# Designing a minibinder against a DUF4143 domain-containing protein

The target was a DUF4143 domain-containing protein from Acidobacteriota.

Target sequence: MWGAAAGPLGGPILETAVLLQIVKAFVSRGEEPRIYFWRASAGAEVDLVVATGGKLIPIEVKLSSTPRPAMANWIRVFREDLGEKAAPSFVIHPGEVRLPLAPHVVALPFSEL

Starting binder sequence: PEIYKKPGLEVIFDPKKGEFLISFMASKLSQEQFEKIMDLKSFMDKIRRQGGKMSKSDIKEARKKINELMALFN

Backbone model:
Amino acid sequence: MWGAAAGPLGGPILETAVLLQIVKAFVSRGEEPRIYFWRASAGAEVDLVVATGGKLIPIEVKLSSTPRPAMANWIRVFREDLGEKAAPSFVIHPGEVRLPLAPHVVALPFSEL
Amino acid sequence: PEIYKKPGLEVIFDPKKGEFLISFMASKLSQEQFEKIMDLKSFMDKIRRQGGKMSKSDIKEARKKINELMALFN
């Protein structure tokens, strides 16, 4: 699984691995979250949203190992729309750097899931 | 928009805009159900890369994939 995610067309494989790890983490805590995949032609877009405990967790998955503040741009807009429902949010990436990108938005290495 | 619902799964499909929402309960999926959700997501990503434009055959394929997924849920 991990080796395949490193290829040039590894985005869908990385997204699948991220989703599996997220499901595993919530299930190990006894939670049953609802997962949303959202694609819209206008407005903010995120790769997935996890709904649990009355809160929504926006998550982006990026292939770049070098996180940058611009990677939080869509999450920031999406969080504004969510208001008080927005929980801490993440940009998952294959690199090693854990880095705040914006208020309540953290670039998180996949290895730290 | 077209709305498809089963216990633990909802799909909303707007063929005019080429937009999708897939939602599902994370903890109760068989491997086959998960694989089919990811197949539909992959199709969604293809349509998004086309700018949301869907031919007649794209719309037929979307509905086929959605119905195949719905058939795996009670």

All structures and outcomes described here are computed predictions that have not been verified by measurement.

## The paired strands

Round 1 made two substitutions in the binder, F20W and K28E, and modelled binding moved upward relative to the starting design. Position 20 lay in the binder's third strand, which paired with a target strand through backbone hydrogen bonds. F20 had offered only such a bond, to target R39. W20 kept it and also laid its larger ring against target F37, W38 and R39, while binder M44 lost its contacts there. In a binder loop, K28 had only grazed target E32, and E28 found no lasting partner. The tryptophan's extra surface seemed the likelier cause, but the two changes were not separated. Both entered the parent sequence, the best design so far and the basis for the next round.

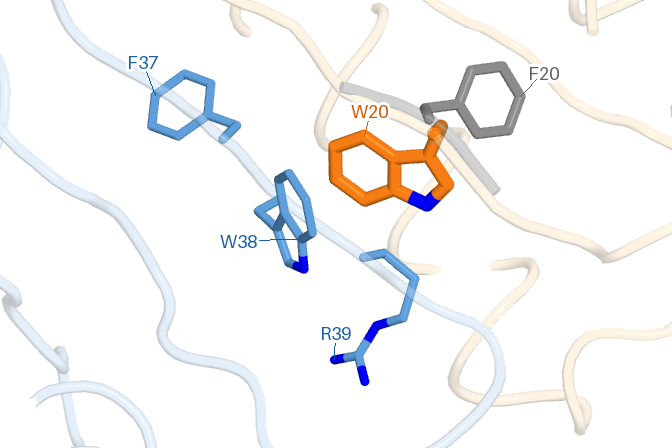
Binder substitution F20W beside target F37, W38 and R39, with the old side chain in gray, the new one in orange and target residues in blue. In every panel, a dashed line is a polar contact in that particular model; the description keeps to bonds found in a majority of the models.

In round 2, S23K and M25D together greatly decreased the binder's predicted affinity for the target. Both sat farther along the same strand. S23 had hydrogen-bonded to target R34 and rested against target Y36, and K23 kept only the Y36 contact. M25 had lain against target E32 and R34, whereas D25 hardly reached the target. Replacing an arginine's hydrogen-bond partner with another positive charge was a plausible cost, though this round alone could not assign blame. The parent sequence stayed as it was.

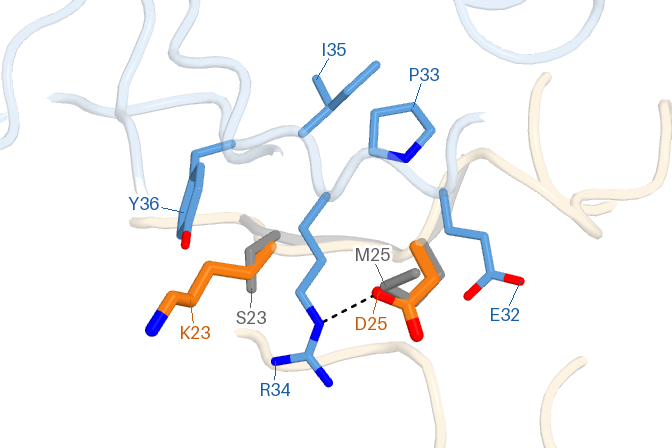
Binder substitutions S23K and M25D alongside target E32, P33, R34, I35 and Y36.

Round 3 tested M25D alone, and its computed consequence for complex formation was a gain. D25 replaced the methionine's packing with a salt bridge to target R34, and binder S23 added a backbone hydrogen bond to that arginine. These polar contacts apparently outweighed the packing lost at binder I22 and A26. The comparison also pointed to S23K as the damaging part of round 2. M25D was carried forward.

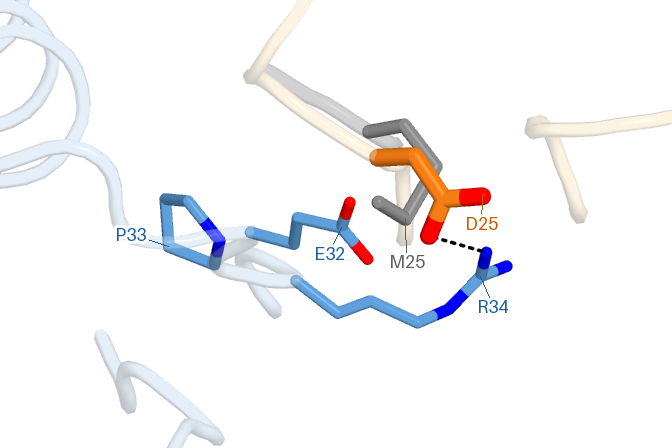
Binder substitution M25D near target E32, P33 and R34.

## The middle of the strand and its flanks

Per the model, binding after F24K in round 4 moved sharply downward from the parent sequence. Binder F24 had formed a backbone hydrogen bond with target I35 and set its ring against target I35 and F37. The lysine variant could not be placed reliably on the target, so there were no new contacts to read. A charged, flexible chain was presumably a poor replacement for a ring fitted to a nonpolar patch.

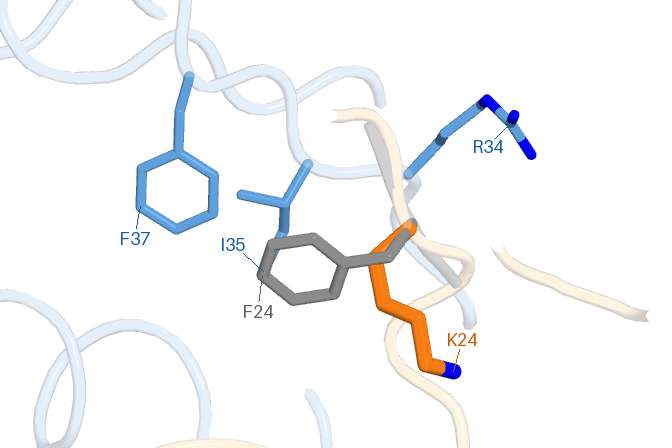
Binder substitution F24K with target R34, I35 and F37.

Round 5 combined I22V with F24Y, which greatly reduced the binder's expected affinity. In the parent sequence these positions made backbone hydrogen bonds to target F37 and I35, respectively, but the variant had no dependable bound arrangement. Both substitutions looked conservative, one removing a carbon and the other adding a hydroxyl, and either could have disturbed the fit.

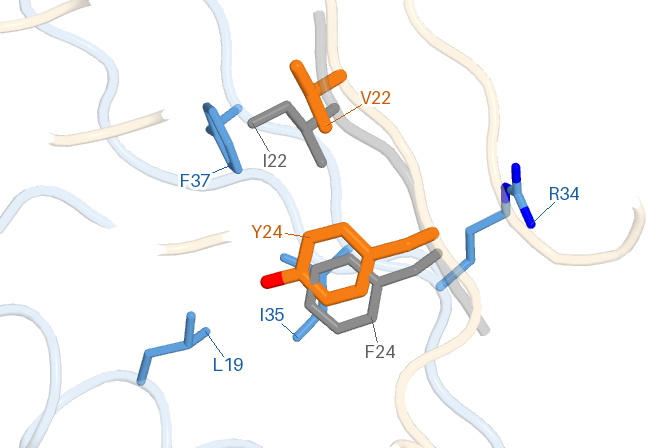
Binder substitutions I22V and F24Y with target L19, R34, I35 and F37.

Round 6 brought L9K and E19W, with a large predicted loss in complex formation. Position 9, in the binder's second strand, only brushed target R34 before and after. Binder E19, in the third strand, had touched target A40 and S41 and hydrogen-bonded to both the backbone and side chain of S41. W19 retained only the A40 contact. Losing the carboxylate's bonds could explain the result, although L9K might also have unsettled the binder's own sheet.

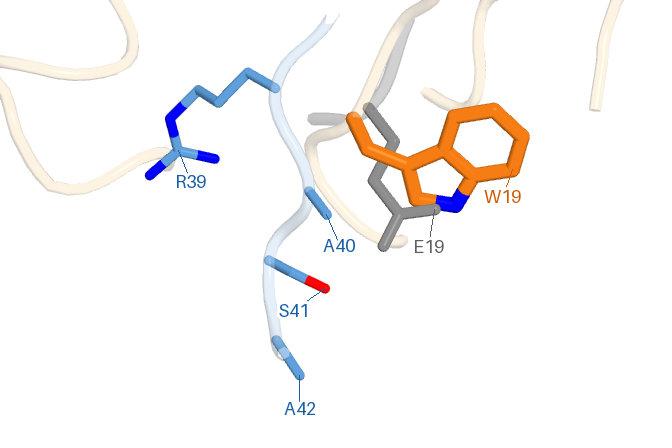
Binder substitution E19W near target R39, A40, S41 and A42.

After G18E in round 7, modelled binding moved neither up nor down to any clear degree. At this end of the binder's third strand, glycine and glutamate alike only skimmed target R39. The added negative charge formed no salt bridge with the arginine, and the substitution was not kept.

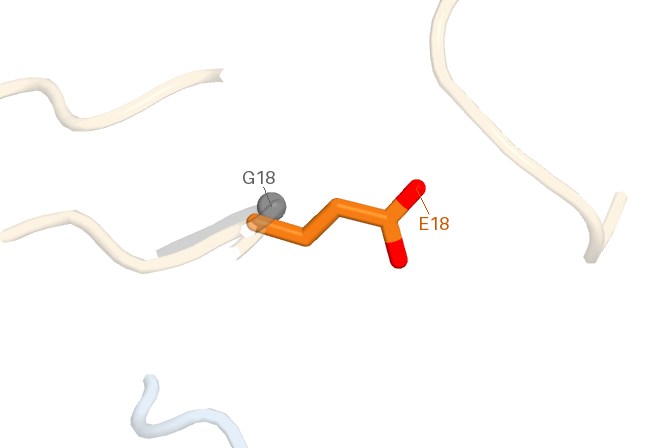
Binder substitution G18E, with no target residue close enough to be drawn.

In round 8, F24W strongly decreased the binder's computed affinity. W24 preserved the backbone bond to target I35 and the packing against target I35 and F37, and it also reached target L19. These contacts did not explain the loss. The larger ring may have fitted the site less comfortably, even while touching more of it.

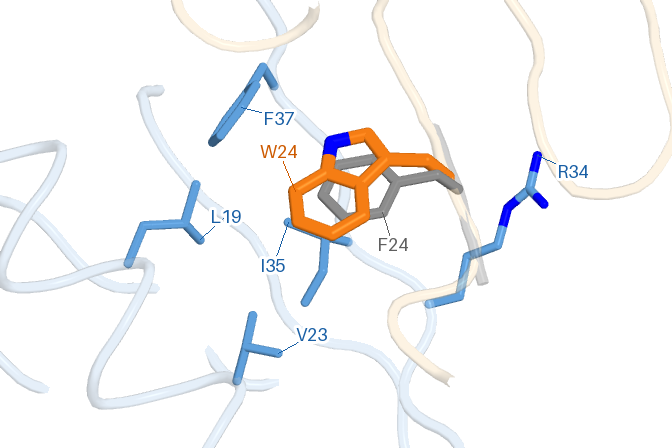
Binder substitution F24W among target L19, V23, R34, I35 and F37.

Round 9 tried F24Q, and the predicted consequence for the complex was a large loss. As with lysine, no trustworthy placement emerged. Glutamine carries no charge, so the trouble at binder position 24 probably went beyond charge to the loss of a well-matched hydrophobic ring against target I35 and F37.

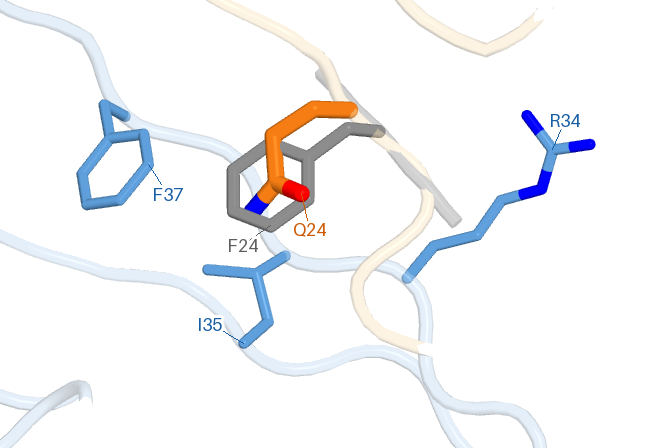
Binder substitution F24Q with target R34, I35 and F37.

Round 10 paired E19R with S23A, and binding, per the model, moved downward. R19 gave up the glutamate's hydrogen bonds to target S41 and made only glancing contact nearby. A23 still leaned on target Y36 but lost both hydrogen bonds to target R34. Polar anchors thus disappeared at two places on the binder's strand, and their separate costs could not be told apart.

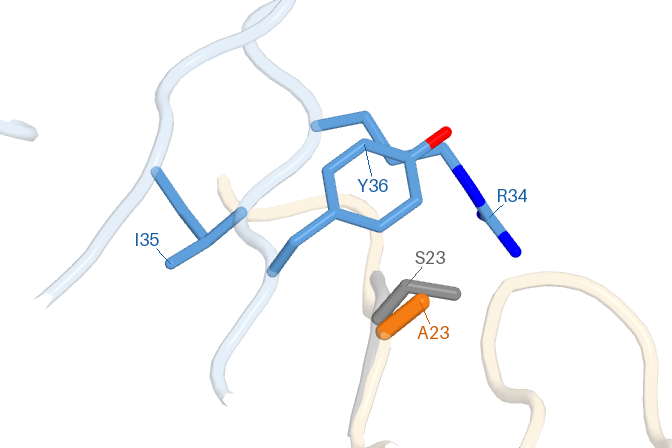
Binder substitution S23A beside target R34, I35 and Y36.

The K17R change in round 11 did not appreciably alter the binder's predicted affinity. Both side chains, in the loop before the binder's third strand, made only marginal contact with target S41. Exchanging one positive residue for another at the rim seemed to matter little, and the parent sequence kept K17.

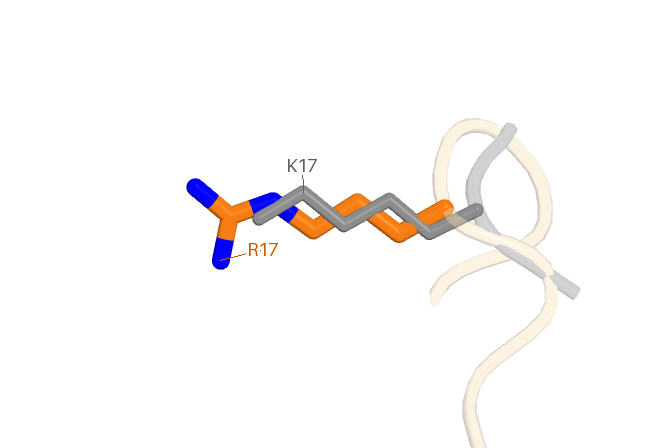
Binder substitution K17R, with no target residue near enough to appear.

Round 12 examined F24Y alone, and the computed effect on complex formation was a large loss. Y24 made the same backbone bond to target I35 and the same packing against target I35 and F37, so the contacts offered no explanation. One inference was that the site had no room or polar partner for the hydroxyl. F24Y could therefore have accounted for round 5, leaving the effect of I22V unknown. Together, lysine, glutamine, tryptophan and tyrosine suggested a site selective for both the shape and the nonpolar character of phenylalanine.

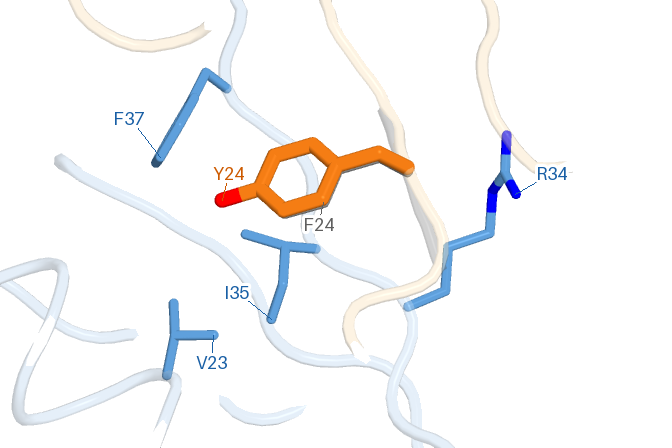
Binder substitution F24Y with target V23, R34, I35 and F37.

## The helix and the strand beside it

With K41V in round 13, modelled binding fell far below that of the parent sequence. K41, in the binder's first helix, had formed a salt bridge with target E15 while lying against target L19 and F37. Lysine can do both because its charge sits at the end of a long hydrocarbon chain. The short valine kept only the F37 contact, and binder E19 also lost its hold on target S41. New contacts, including a salt bridge from binder R48 to target E15, apparently did not compensate.

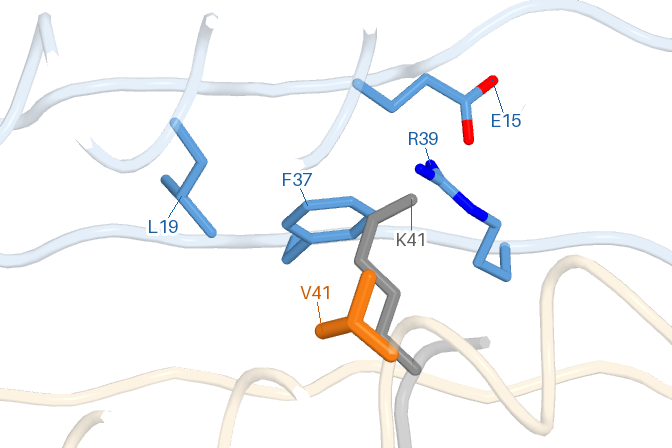
Binder substitution K41V near target E15, L19, F37 and R39.

Round 14 introduced E19D and S27A, which left the binder's expected affinity about the same. D19 reproduced the glutamate's contacts with target A40 and S41, hydrogen bonds included, and binder loop position 27 stayed at the fringe of the interface. Set beside rounds 6 and 10, this suggested that a carboxylate at position 19 mattered more than side-chain length, though none of these rounds changed that position alone. Neither substitution was adopted.

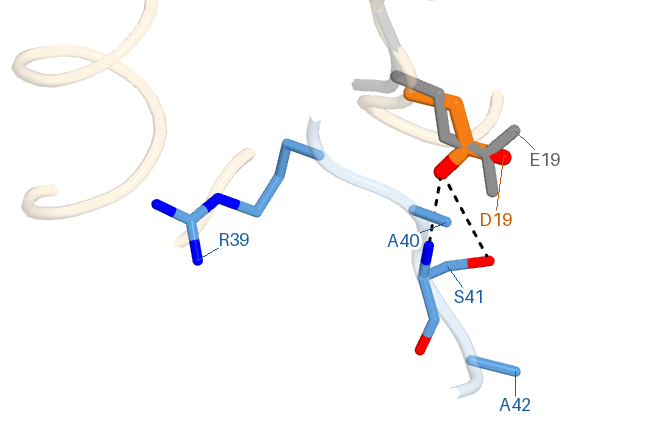
Binder substitution E19D near target R39, A40, S41 and A42.

For G8Q and D25W in round 15, the predicted consequence was a large loss in complex formation. G8, in a binder loop, had lain just within reach of target R34, and D25 had formed the salt bridge to it. The variant yielded no reliable complex. Tryptophan could not supply that charge pairing, and glutamine may have strained a loop suited to glycine, so either could have contributed.

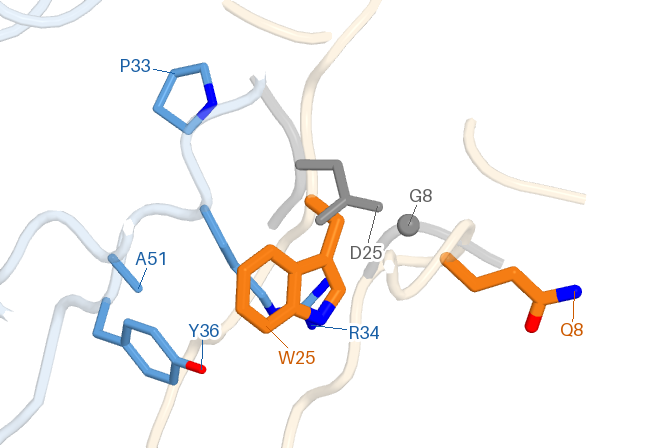
Binder substitutions G8Q and D25W, laid onto the parent sequence's pose, with target P33, R34, Y36 and A51.

After I22Y and D45R in round 16, computed binding moved steeply downward. I22 had paired its backbone with target F37, and D45, on the binder's helix, had sat near the like-charged target E15. Again the bound arrangement was too uncertain to interpret. Reversing the charge might have eased repulsion from E15, but it could also have created repulsion from target R39, while tyrosine may have crowded the paired strands.

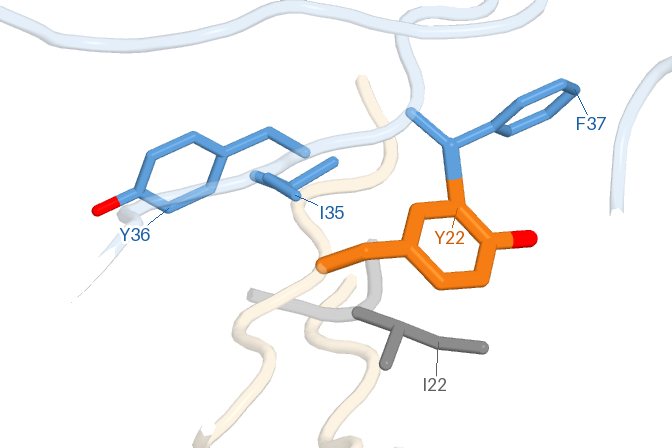
Binder substitution I22Y beside target I35, Y36 and F37.

## The target's nonpolar and aromatic surfaces

In round 17, A26F decreased the binder's predicted affinity. This residue, in the loop after the binder's third strand, kept its backbone hydrogen bond to target P33, and the new ring reached L20 and V23 on a target helix. The added hydrophobic contact did not account for the decline; perhaps accommodating the ring strained the loop. Alanine was retained.

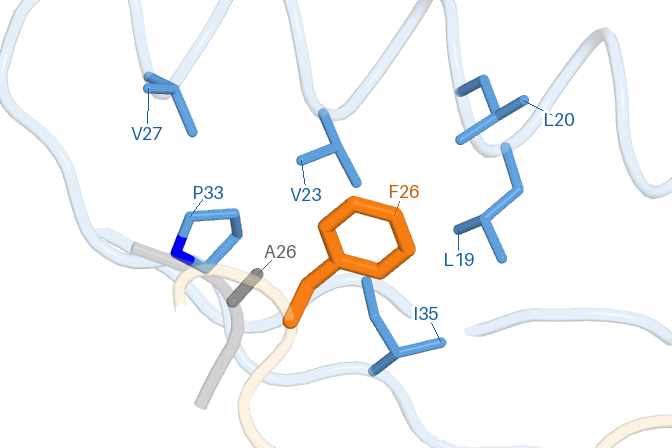
Binder substitution A26F among target L19, L20, V23, V27, P33 and I35.

Round 18 made W20I, and the modelled result for complex formation was a loss. I20 kept the backbone bond and packing with target R39 but no longer reached target F37 or W38. This supported the idea that tryptophan's broad ring was useful here and had contributed in round 1. W20 stayed in the parent sequence.

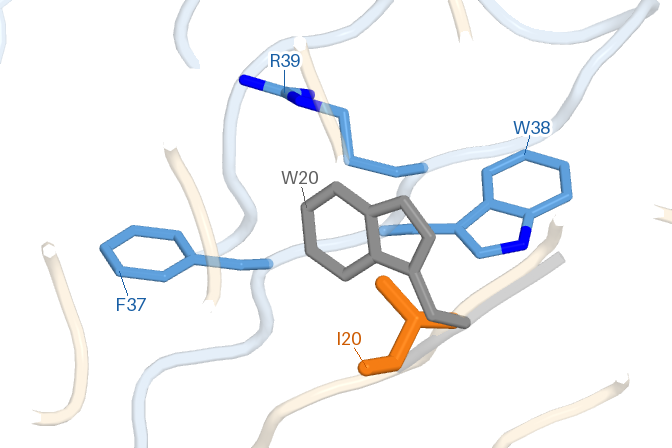
Binder substitution W20I beside target F37, W38 and R39.

Per the model, binding after L21G in round 19 moved upward. L21, in the binder's third strand, had rested on target Y36 and W38, whereas G21 scarcely met the target. Elsewhere, binder M38 gained a contact with target E15. The contacts did not readily explain the improvement, since glycine removed packing and usually destabilizes a strand. Dropping the side chain may have let the neighboring residues settle more favorably. L21G was kept.

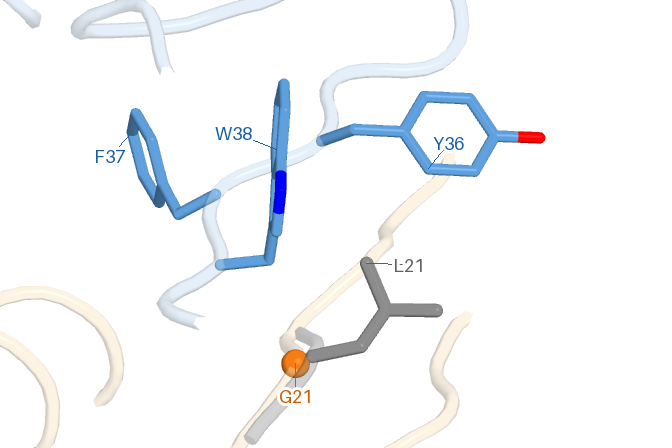
Binder substitution L21G beside target Y36, F37 and W38.

## The whole interface

The best design came from round 19 and carried F20W, L21G, M25D and K28E. Its predicted binding was far better than that of the starting design, and its interface was modelled with confidence.

Final binder sequence: PEIYKKPGLEVIFDPKKGEWGISFDASELSQEQFEKIMDLKSFMDKIRRQGGKMSKSDIKEARKKINELMALFN

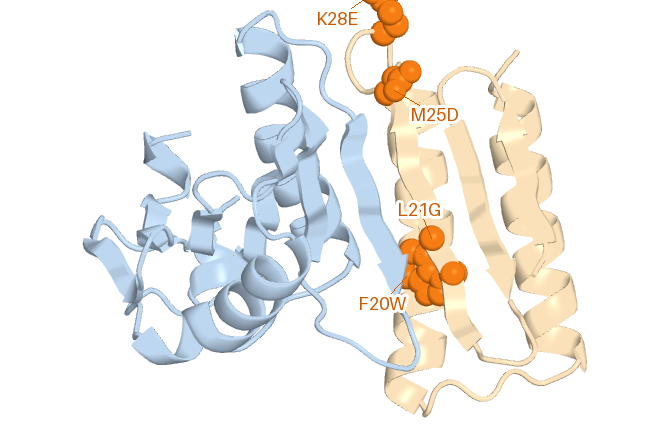
The whole final complex, with the target in pale blue, the binder in pale orange and the side chains that differ from the start as orange spheres.

The predictions favored a binder that paired its backbone with target P33, I35, F37 and R39, through binder positions 26, 24, 22 and 20. Along that stretch they preferred phenylalanine at 24, against target I35 and F37, and tryptophan at 20, across target F37 to R39. Small residues did better than the bulkier alternatives at 21 and 26. Polar anchors flanked this core: an acidic residue at binder 19 for target S41, and serine at 23 with aspartate at 25 for target R34.

On the binder's helix, the predictions favored lysine over valine at 41, where it reached both target E15 and F37. Binder F34, I37 and M38 covered the target surface formed by T16, L19, L20 and F37, while binder D45 and R48 formed salt bridges with target R39 and E45, respectively, although none of these binder positions was tested alone.

The changes predicted to harm binding were every tested replacement of binder F24, even by another aromatic, along with shortening K41, trading W20 for isoleucine and adding a ring at 26. Variants that gave up the polar bonds to target R34 or S41 were also disfavored, while substitutions at the rim, at binder 17 and 18, made little predicted difference.